Designing an antibody against the Lupus La protein

The starting design is an antibody Fv that meets its target, the RNA-binding Lupus La protein, with both chains.

Starting design: VH: QVQLVQSGAEVKKPGASVKVSCRASGYTFTDYDISWVRQAPGQGLEWMGWISPNSGNSDYSQKLQGRVTMTTDTSTNTVYMELRTLQSDDTAVYYCAREFFPLEGYFDLFYTDVWGQGTTVTVSS VL: DVVMTQSPLSLPVTLGQPASISCRSSQSLQSELGRNYLNWFQQGPGQSPRRLIYKALYQLSGVPDRFSGSGSGTDFTLKISRVEAEDVGVYYCMQDWAKHDTFGGGTKVEIK

Target: MRGSHHHHHHGSLEEKIGCLLKFSGDLDDQTCREDLHILFSNHGEIKWIDFVRGAKEGIILFKEKAKEALGKAKDANNGNLQLRNKEVTWEVLEGEVEKEALKKIIEDQQESLNKWKSKGR

Folding the sequences together gives this model.
Amino acid sequence: MRGSHHHHHHGSLEEKIGCLLKFSGDLDDQTCREDLHILFSNHGEIKWIDFVRGAKEGIILFKEKAKEALGKAKDANNGNLQLRNKEVTWEVLEGEVEKEALKKIIEDQQESLNKWKSKGR
Amino acid sequence: QVQLVQSGAEVKKPGASVKVSCRASGYTFTDYDISWVRQAPGQGLEWMGWISPNSGNSDYSQKLQGRVTMTTDTSTNTVYMELRTLQSDDTAVYYCAREFFPLEGYFDLFYTDVWGQGTTVTVSS
Amino acid sequence: DVVMTQSPLSLPVTLGQPASISCRSSQSLQSELGRNYLNWFQQGPGQSPRRLIYKALYQLSGVPDRFSGSGSGTDFTLKISRVEAEDVGVYYCMQDWAKHDTFGGGTKVEIK
């Protein structure tokens, strides 16, 4: 067991409301998570990206509000934000869809932390 | 910038001990564990163990249990790895590495992997 | 300890062509949530290792887009879509599922 007061989580659900951006499209098969880091450079700090090469959709978790990061990125690209010259649909997640996506992210992070602690860290 | 800087090369005789230091900077030292990995000449990577600056806990590979001790000094942000009863097959480059996942982090971004530059330890008769 | 077996041991590749490296574990690395605790590392000549992929699938930031991971359970693959000169070096898989981490034996990628 770690010696801290434990297992408190950073980034409760409430802190992450409005911070999820879904992207989708007929994405190039070579599209990768680094493409997203580059695209949003100087527009918003990315905390995590749920995307793997070959997928046609993914989710970005920003440190701050996704709407602001998306707006800045679009402004820098004349209103059209593409990945590897492919059109992309961008959606700031809201409501129940947002809550479900956040729960999955939290479960994944909690599993990783629990595995870490099980090793005696 | 986040760095791990290791002590310089060592030449030892069989039966001696070596103590390699790994000084961390650019981040909160107690937020991450440090692991040690070694690599004999022309060979692959071998995990040695880890130490937590936060808890003081450590664990070592079965192969090295009883011969290795890892310690920390939080006043200097430094981890030490001591390997005792050296033999010629302990000749290797020894690396410290900051564990990828922070102890208290949850939605933190995993941008970079952090390794020391390596410390060559030569054990020869 | 979990045994990690890589193949091939040596992989000569023509520049611009794809490369594929296999890693097999002696036990499943997959959690109940479906995450696989498998990592890929790259070590260039004379350099410290660096992590390329974690949880079998996810690139670290700064890792070139030509690297991708796939697989689950006990069988995993690292692919380089178009090998560049800077990609020469040794590649290692590593599991962080069990109490003690273990590396595969390595795969040396070289330009033929």
């Amino acid at each position: 067991m770690r010696g801290s007061h434990h297992h408190h989580h950073h980034g409760s659900l409430e802190e992450k409301i409005g911070c999820l951006l879904k992207f989708s499209g007929d994405l190039d098969d070579q599209t990768c998570r680094e493409d997203l880091h580059i695209l949003f450079s100087n527009h918003g700090e990315i905390k995590w990206i749920d995307f793997v090469r070959g997928a046609k959709e993914g989710i970005i978790l920003f440190k701050e509000k996704a709407k602001e990061a998306l707006g800045k990125a679009k402004d820098a690209n004349n209103g059209n934000l593409q990945l590897r010259n492919k059109e992309v649909t961008w959606e700031v997640l809201e409501g129940e869809v947002e809550k479900e996506a956040l729960k999955k992210i939290i479960e994944d992070q909690q599993e990783s932390l629990n595995k870490w602690k099980s090793k005696g860290r | 910038q986040v760095q791990l800087v290791q002590s310089g090369a060592e030449v030892k005789k069989p039966g001696a001990s070596v103590k390699v230091s790994c000084r961390a900077s650019g981040y909160t030292f107690t937020d991450y564990d440090i692991s040690w990995v070694r690599q004999a000449p022309g060979q692959g990577l071998e995990w040695m163990g880890w130490i937590s600056p936060n808890s003081g806990n450590s664990d070592y590979s079965q192969k090295l249990q009883g011969r290795v001790t890892m310690t920390t000094d939080t006043s200097t942000n430094t981890v030490y790895m001591e390997l005792r009863t050296l033999q010629s097959d302990d000749t290797a480059v020894y690396y410290c590495a900051r564990e990828f996942f922070p102890l208290e982090g949850y939605f933190d971004l995993f941008y970079t992997d952090v390794w020391g530059q390596g410390t060559t330890v030569t054990v020869s008769s | 300890d979990v045994v990690m077996t890589q193949s091939p041991l040596s992989l000569p590749v023509t520049l611009g062509q794809p490369a594929s490296i296999s890693c097999r574990s002696s036990q499943s690395l997959q959690s109940e949530l479906g995450r696989n605790y498998l990592n890929w590392f790259q070590q260039g000549p004379g350099q410290s290792p660096r992590r390329l992929i974690y949880k079998a699938l996810y690139q670290l930031s700064g890792v070139p887009d030509r690297f991708s991971g796939s697989g689950s359970g006990t069988d995993f693959t690292l692919k380089i879509s178009r090998v560049e000169a800077e990609d020469v070096g040794v590649y290692y898989c590593m599991q962080d599922w069990a109490k003690h981490d273990t590396f595969g034996g390595g795969t040396k990628v070289e330009i033929k």

Numbering runs sequentially along each chain, rather than by an antibody convention. Every structure here is modelled, and every effect on binding is a computed judgment of that modelled interface, not a measurement.

On the heavy chain, Asp33, Trp50 and Glu99 gather around the target's terminal Arg121, while CDR-H3 reaches target Trp116, Gln109 and Lys47. On the light chain, CDR-L1 and CDR-L3 follow the target helix bearing Glu111, Lys115 and Lys119, and CDR-L2 lies against target Arg33, Asp50 and Val52. This design is the first incumbent, the best so far, on which mutations are made until another displaces it.

1. What happens with proline in place of heavy Phe101, leucine in place of heavy Gly105 and phenylalanine in place of light Trp97? Prediction: computed binding is about level, and the incumbent stays. Proline only grazes target Trp116, where the phenyl ring rested, and leucine brushes target Trp48. Light Phe97 keeps both the packing and the backbone hydrogen bond with target Lys115. New CDR-H3 contacts with target Lys47 and Trp48 may offset the loss.

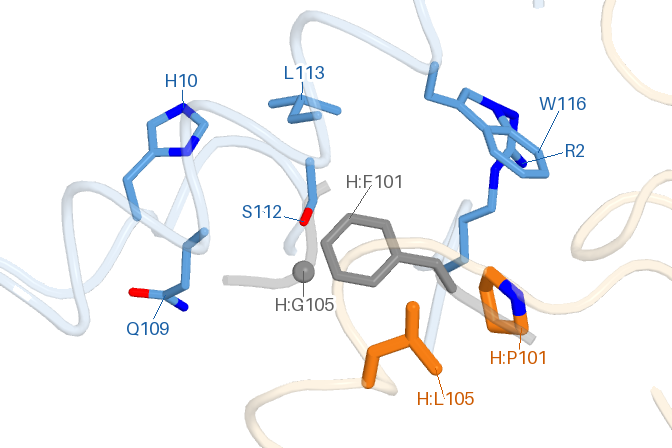
Proline at heavy 101 and leucine at heavy 105 are shown with target Arg2 and Trp116, with old side chains gray, new ones orange and target residues blue. Each close-up shows one of several predicted models, with close polar atoms joined by dashes; the text follows the consensus of the predictions, so the two can differ.

2. What about leucine in place of heavy Phe101, proline in place of heavy Leu103 and glutamate in place of heavy Asp108? Prediction: the design roughly ties with the incumbent and is set aside. Leucine largely gives up target Trp116, but the new proline settles against it, perhaps compensating. Glutamate keeps the charge yet loses the salt bridge to target Lys47.

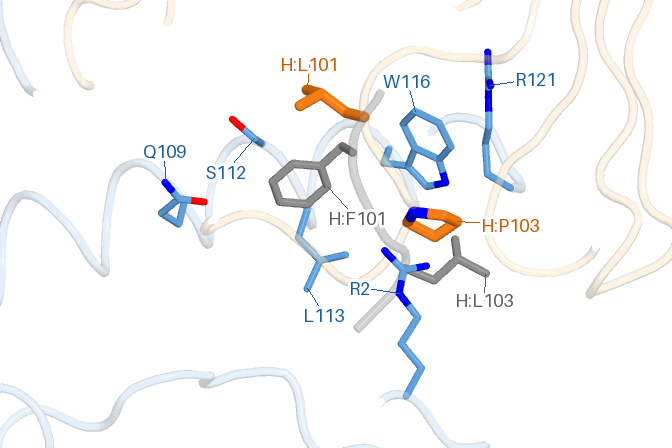
Leucine at heavy 101 and proline at heavy 103 appear with target Leu113 and Trp116.

3. How does a design fare with valine in place of heavy Asp33, aspartate in place of heavy Trp50 and histidine in place of light Leu33? Prediction: it is far less likely to bind, by the model. In the incumbent, the two heavy residues hold target Arg121 by charge and packing, and the leucine lies against target Glu107 and Glu111. The variant cannot be placed reliably, so its contacts are unknown.

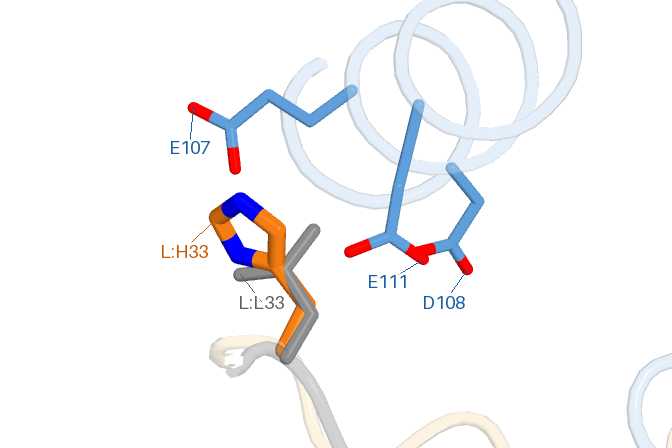
Histidine at light 33 is drawn with target Glu107, Asp108 and Glu111.

4. What follows from lysine in place of heavy Trp50 and tryptophan in place of heavy Phe107? Prediction: computed binding falls sharply. The original rings contact target Gly120 and Arg121, and Lys16 and Leu61, respectively. Lysine might repel that arginine, but no trustworthy pose emerges to support the idea.

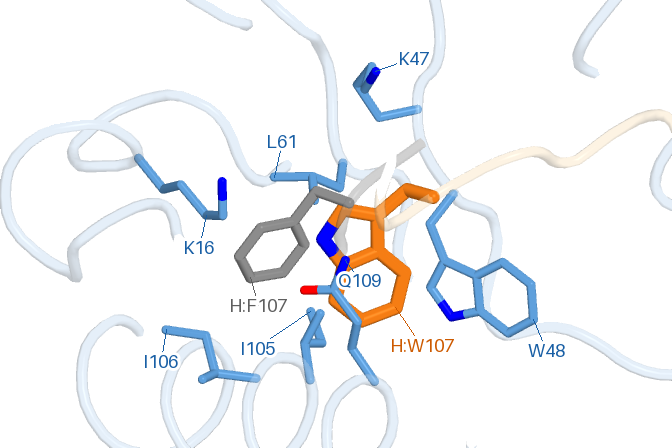
Tryptophan at heavy 107 is shown with target Lys16, Lys47 and Leu61.

5. And alanine in place of heavy Phe107, with glutamate in place of light Tyr58? Prediction: this is a much poorer predicted binder, with no dependable pose. Two interface rings go at once, including a tyrosine that rests on target Arg33 and Val52 and hydrogen-bonds to target Asp50. Glutamate would plausibly be unwelcome beside that acid.

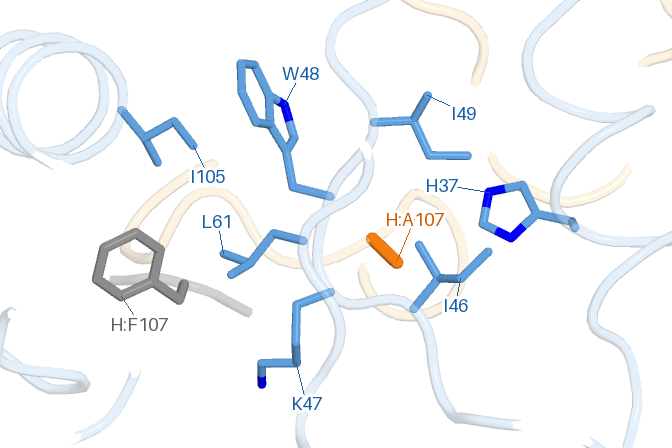
Alanine at heavy 107, laid onto the earlier design's pose, appears with target Lys47, Trp48 and Leu61.

6. What comes of leucine in place of heavy Trp50, serine in place of heavy Tyr106 and aspartate in place of light Glu32? Prediction: the design is inferior by the score. Leucine still touches target Arg121, but the heavy chain loses its contacts with target Gly120 and the salt bridge from its own Asp33. Serine lacks tyrosine's packing against target Ile106 and Gln109. Either acid at light 32 only skims target Glu111.

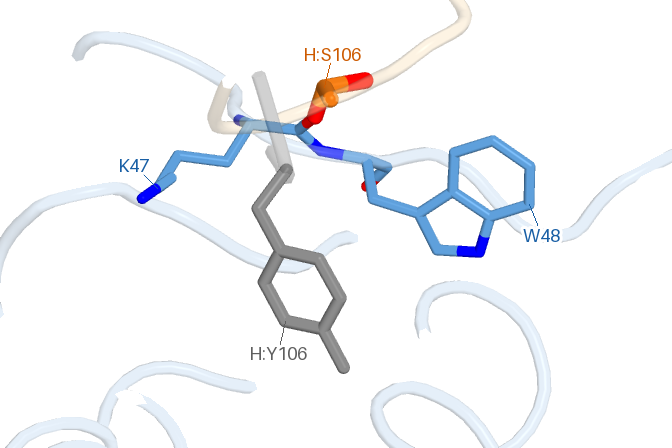
Serine at heavy 106 is drawn with target Lys47 and Trp48, the old binder overlaid on the new pose.

7. What is the effect of aspartate in place of heavy Thr30 and arginine in place of light Ser61? Prediction: computed binding goes up, and this design becomes the incumbent. Serine scarcely reaches target Glu34 and His37. The long, positive arginine forms a salt bridge with the first, and packs against and hydrogen-bonds to the second. Heavy Phe110 also gains contacts with target Arg33, Trp48 and Ile49. Heavy 30 has no lasting contact either way, so arginine is the likelier contributor, though it is not tested alone.

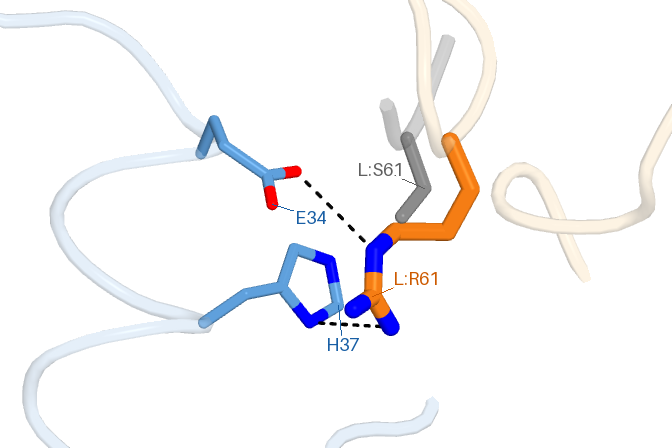
Arginine at light 61 is shown with target Glu34 and His37.

8. What about aspartate in place of heavy Asn54, aspartate in place of heavy Glu104 and tyrosine in place of heavy Phe107? Prediction: the design is a better predicted binder, and all three mutations carry forward. Heavy 54, previously unengaged, hydrogen-bonds to target Ser4, while heavy 104 loses a faint touch on target His8. Both partners belong to the construct's histidine-tag leader. Heavy 107 moves from target Gln109 to Lys47, pairing backbone to backbone. Heavy Pro102 gains target Ser112 and Trp116, and heavy Asp108 bridges to target Arg33, suggesting a better-seated loop.

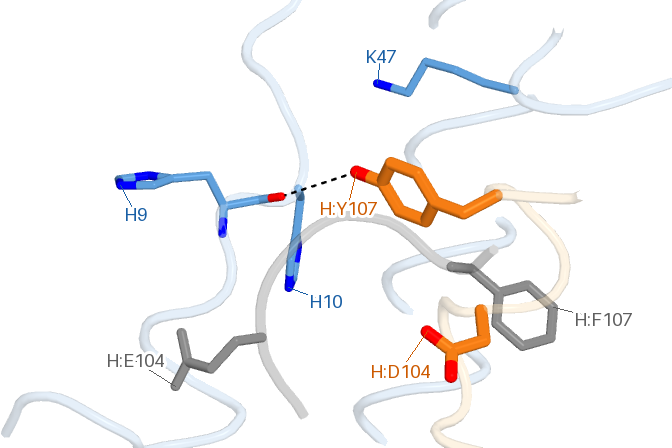
Tyrosine at heavy 107 and aspartate at heavy 104 appear with target His9, His10 and Lys47, the old binder overlaid on the new pose.

9. What happens with serine in place of heavy Asp31, phenylalanine in place of heavy Tyr107 and serine in place of light Arg61? Prediction: the combination is computed to be strongly unfavorable. Light 61 releases target Glu34 and His37, heavy 107 trades target Lys47 for Trp48 and Gln109, and heavy 31 loses a marginal tag contact. The pose shifts, undoing the recent gains at heavy Pro102 and Asp108. The mutations' shares cannot be separated.

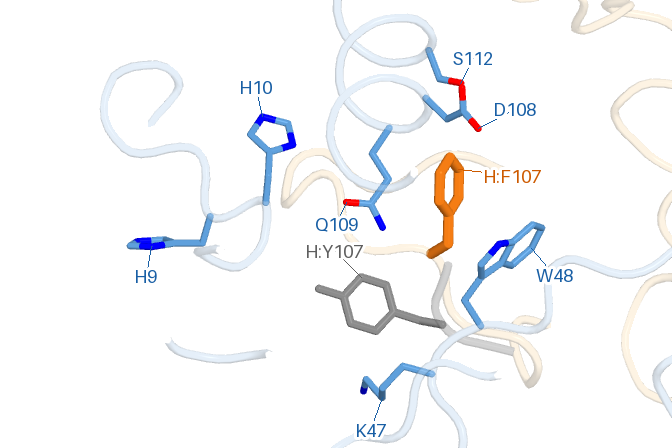
Phenylalanine at heavy 107 is drawn with target Lys47, Trp48 and Gln109.

10. How does a design fare with phenylalanine in place of both heavy Gly105 and heavy Tyr107, and tyrosine in place of light Leu57? Prediction: it is superior by the score and takes over as incumbent. Heavy 105 exchanges a backbone hydrogen bond to target Trp48 for a glancing touch. Heavy 107 loses its backbone pairing but rests against target His10 and Lys47, and light 57 stays on target Val52. These contacts hardly explain the gain. New hydrogen bonds nearby may help: heavy Tyr106 to target Asp108, and heavy Asp108 to the backbone of target Ile49.

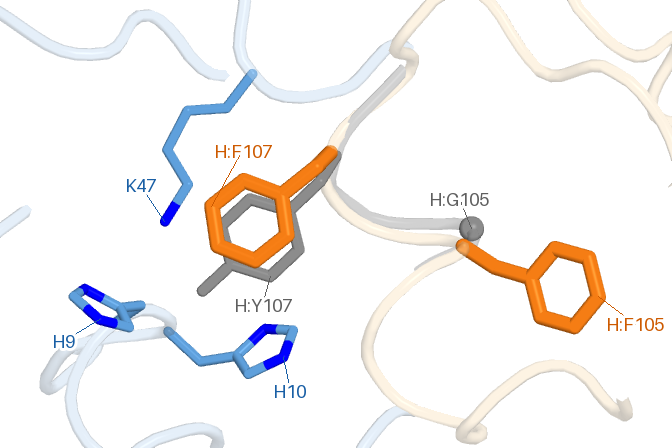
Phenylalanines at heavy 105 and 107 are shown with target His9, His10 and Lys47.

11. What follows from tryptophan in place of heavy Tyr106 and lysine in place of light Arg61? Prediction: computed binding drops steeply. Tryptophan abandons tyrosine's site at target Trp48, Asp108 and Gln109 for Gly11, Lys16, Leu61 and Ile106. Lysine, though positive, holds neither target Glu34 nor His37, which suggests that arginine's flat, hydrogen-bonding tip matters beyond its charge.

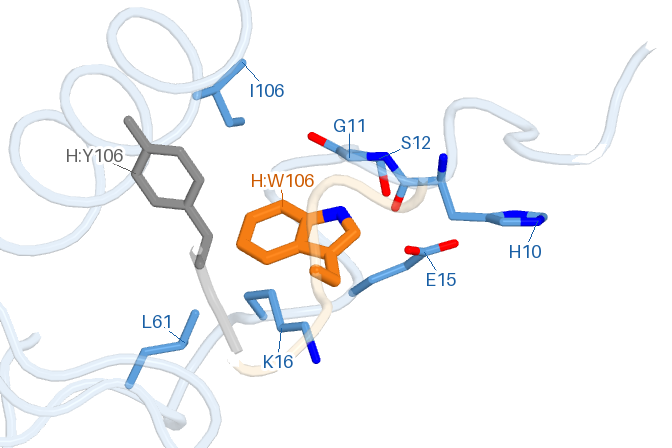
Tryptophan at heavy 106 appears with target Lys16, Leu61 and Ile106, the old binder overlaid on the new pose.

12. What comes of glycine in place of heavy Asn57, proline in place of heavy Phe101 and serine in place of light Arg61? Prediction: by the model, the design is much less likely to bind. Glycine loses the hydrogen bond to target Gly120, proline gives up close packing with target His7, Leu113 and Trp116, and serine leaves target Glu34 and His37. The same proline is tolerated in design 1, so the other losses may weigh more, although the background differs.

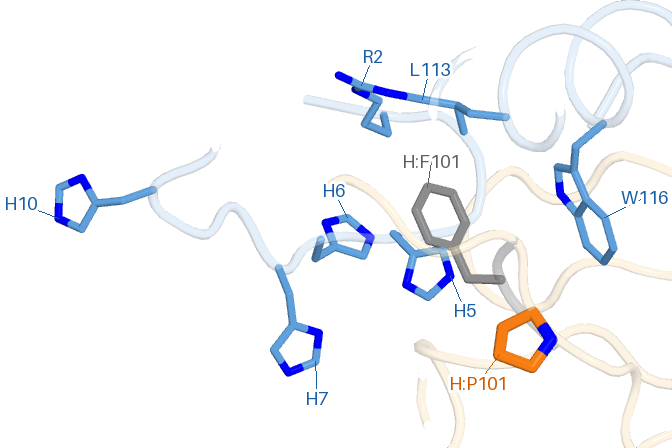
Proline at heavy 101 is drawn with target His7, Leu113 and Trp116.

13. And tryptophan in place of heavy Phe100, with glutamine in place of light Glu32? Prediction: computed binding is essentially unchanged, and the incumbent remains. Tryptophan adds only a slight touch on target Trp116, and glutamine skims target Glu111 as glutamate does. Both positions seem peripheral.

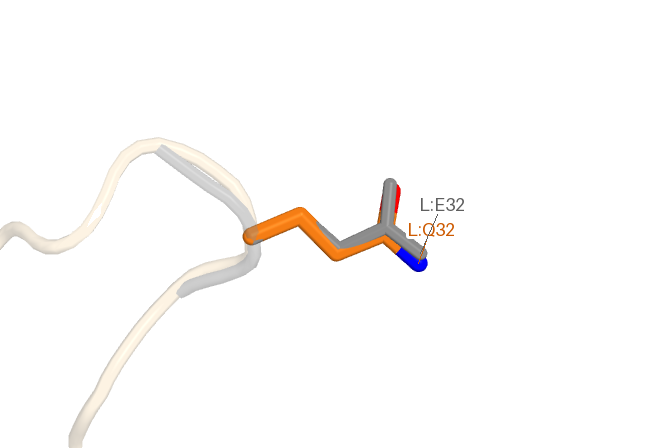
Glutamine at light 32 is shown with no target residue near enough to draw.

14. What is the effect of serine in place of heavy Asp31, aspartate in place of heavy Pro102 and serine in place of light Arg61? Prediction: the design is far inferior by the score. Proline fits against target Ser112, Leu113 and Trp116, whereas aspartate merely grazes Ser112, perhaps because charge suits this largely nonpolar patch poorly. The salt bridge to target Glu34 goes again, and the pose shifts. A new contact between heavy Ser31 and target Arg2 does not compensate.

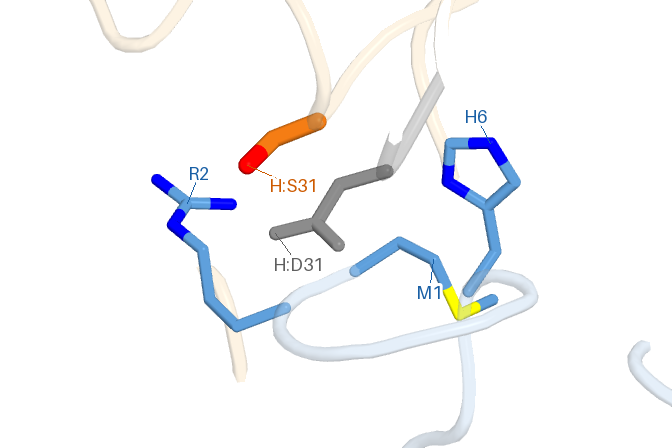
Serine at heavy 31 appears with target Met1, Arg2 and His6.

15. What about threonine in place of heavy Pro102, tryptophan in place of heavy Tyr106 and asparagine in place of light Lys55? Prediction: a much poorer predicted binder results. In a shifted pose, threonine leaves proline's patch and asparagine loses lysine's hydrogen bond to target Ser112. Tryptophan again moves toward target Lys16 and Leu61, adding a hydrogen bond to target Glu15. Its broad new contacts apparently cannot replace those lost.

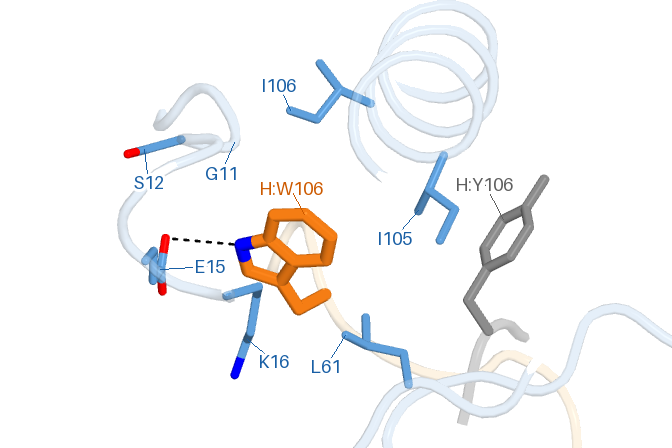
Tryptophan at heavy 106 is drawn with target Glu15, Lys16 and Leu61, the old binder overlaid on the new pose.

16. What happens with threonine in place of heavy Ser52 and phenylalanine in place of light Leu33? Prediction: the pair is computed to be unfavorable. Threonine gains a faint touch on target Arg121, and phenylalanine meets target Glu107 and Glu111 just as leucine does. The cost may be indirect, since light Tyr37 loses its packing against target Glu111, and hydrogen bonds to target Trp48 and Ile49 disappear.

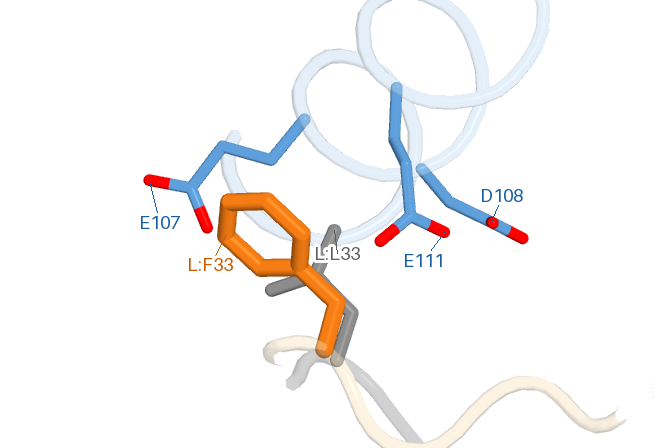
Phenylalanine at light 33 is shown with target Glu107, Asp108 and Glu111.

Design 10 is the best overall, and a far better predicted binder than the start. It carries heavy Asp30, Asp54, Asp104 and Phe105, with light Tyr57 and Arg61, while heavy 107 is back to phenylalanine.

Final design: VH: QVQLVQSGAEVKKPGASVKVSCRASGYTFDDYDISWVRQAPGQGLEWMGWISPDSGNSDYSQKLQGRVTMTTDTSTNTVYMELRTLQSDDTAVYYCAREFFPLDFYFDLFYTDVWGQGTTVTVSS VL: DVVMTQSPLSLPVTLGQPASISCRSSQSLQSELGRNYLNWFQQGPGQSPRRLIYKAYYQLRGVPDRFSGSGSGTDFTLKISRVEAEDVGVYYCMQDWAKHDTFGGGTKVEIK

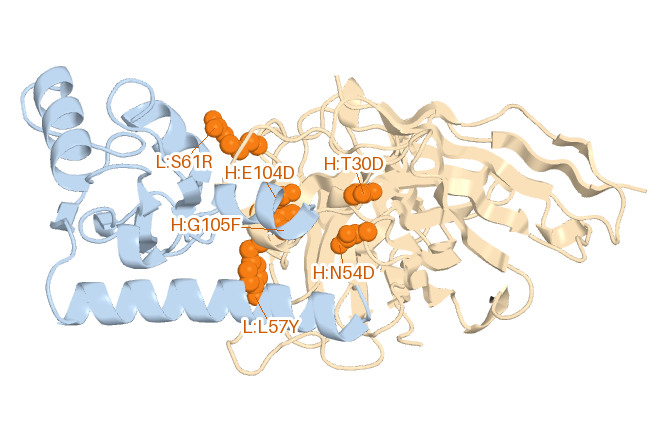
The whole final complex shows the target in pale blue, the binder in pale orange and side chains that differ from the start as orange spheres.

What, then, does this target want? The predictions favor arginine at light 61, facing target Glu34 and His37. Every design that replaces it fares far worse, though always with other mutations present. In heavy CDR-H3 they favor proline at 102 against target Leu113 and Trp116, tyrosine at 106 bonding to target Asp108, an aromatic ring at 107, and aspartate at 108 linking target Arg33, His37 and Ile49. They also favor keeping heavy Trp50 and the acids at heavy 33 and 99 around target Arg121, light Tyr58 beside target Asp50, and the light-chain contacts along target Glu111, Lys115 and Lys119.

With the caution that no mutation is tried alone, the predictions discourage charge at heavy 50 or 102, an acid at light 58, serine or lysine at light 61, serine or tryptophan at heavy 106, and rings in place of light Leu33. Contacts with the tag deserve the least trust, because natural La protein lacks it.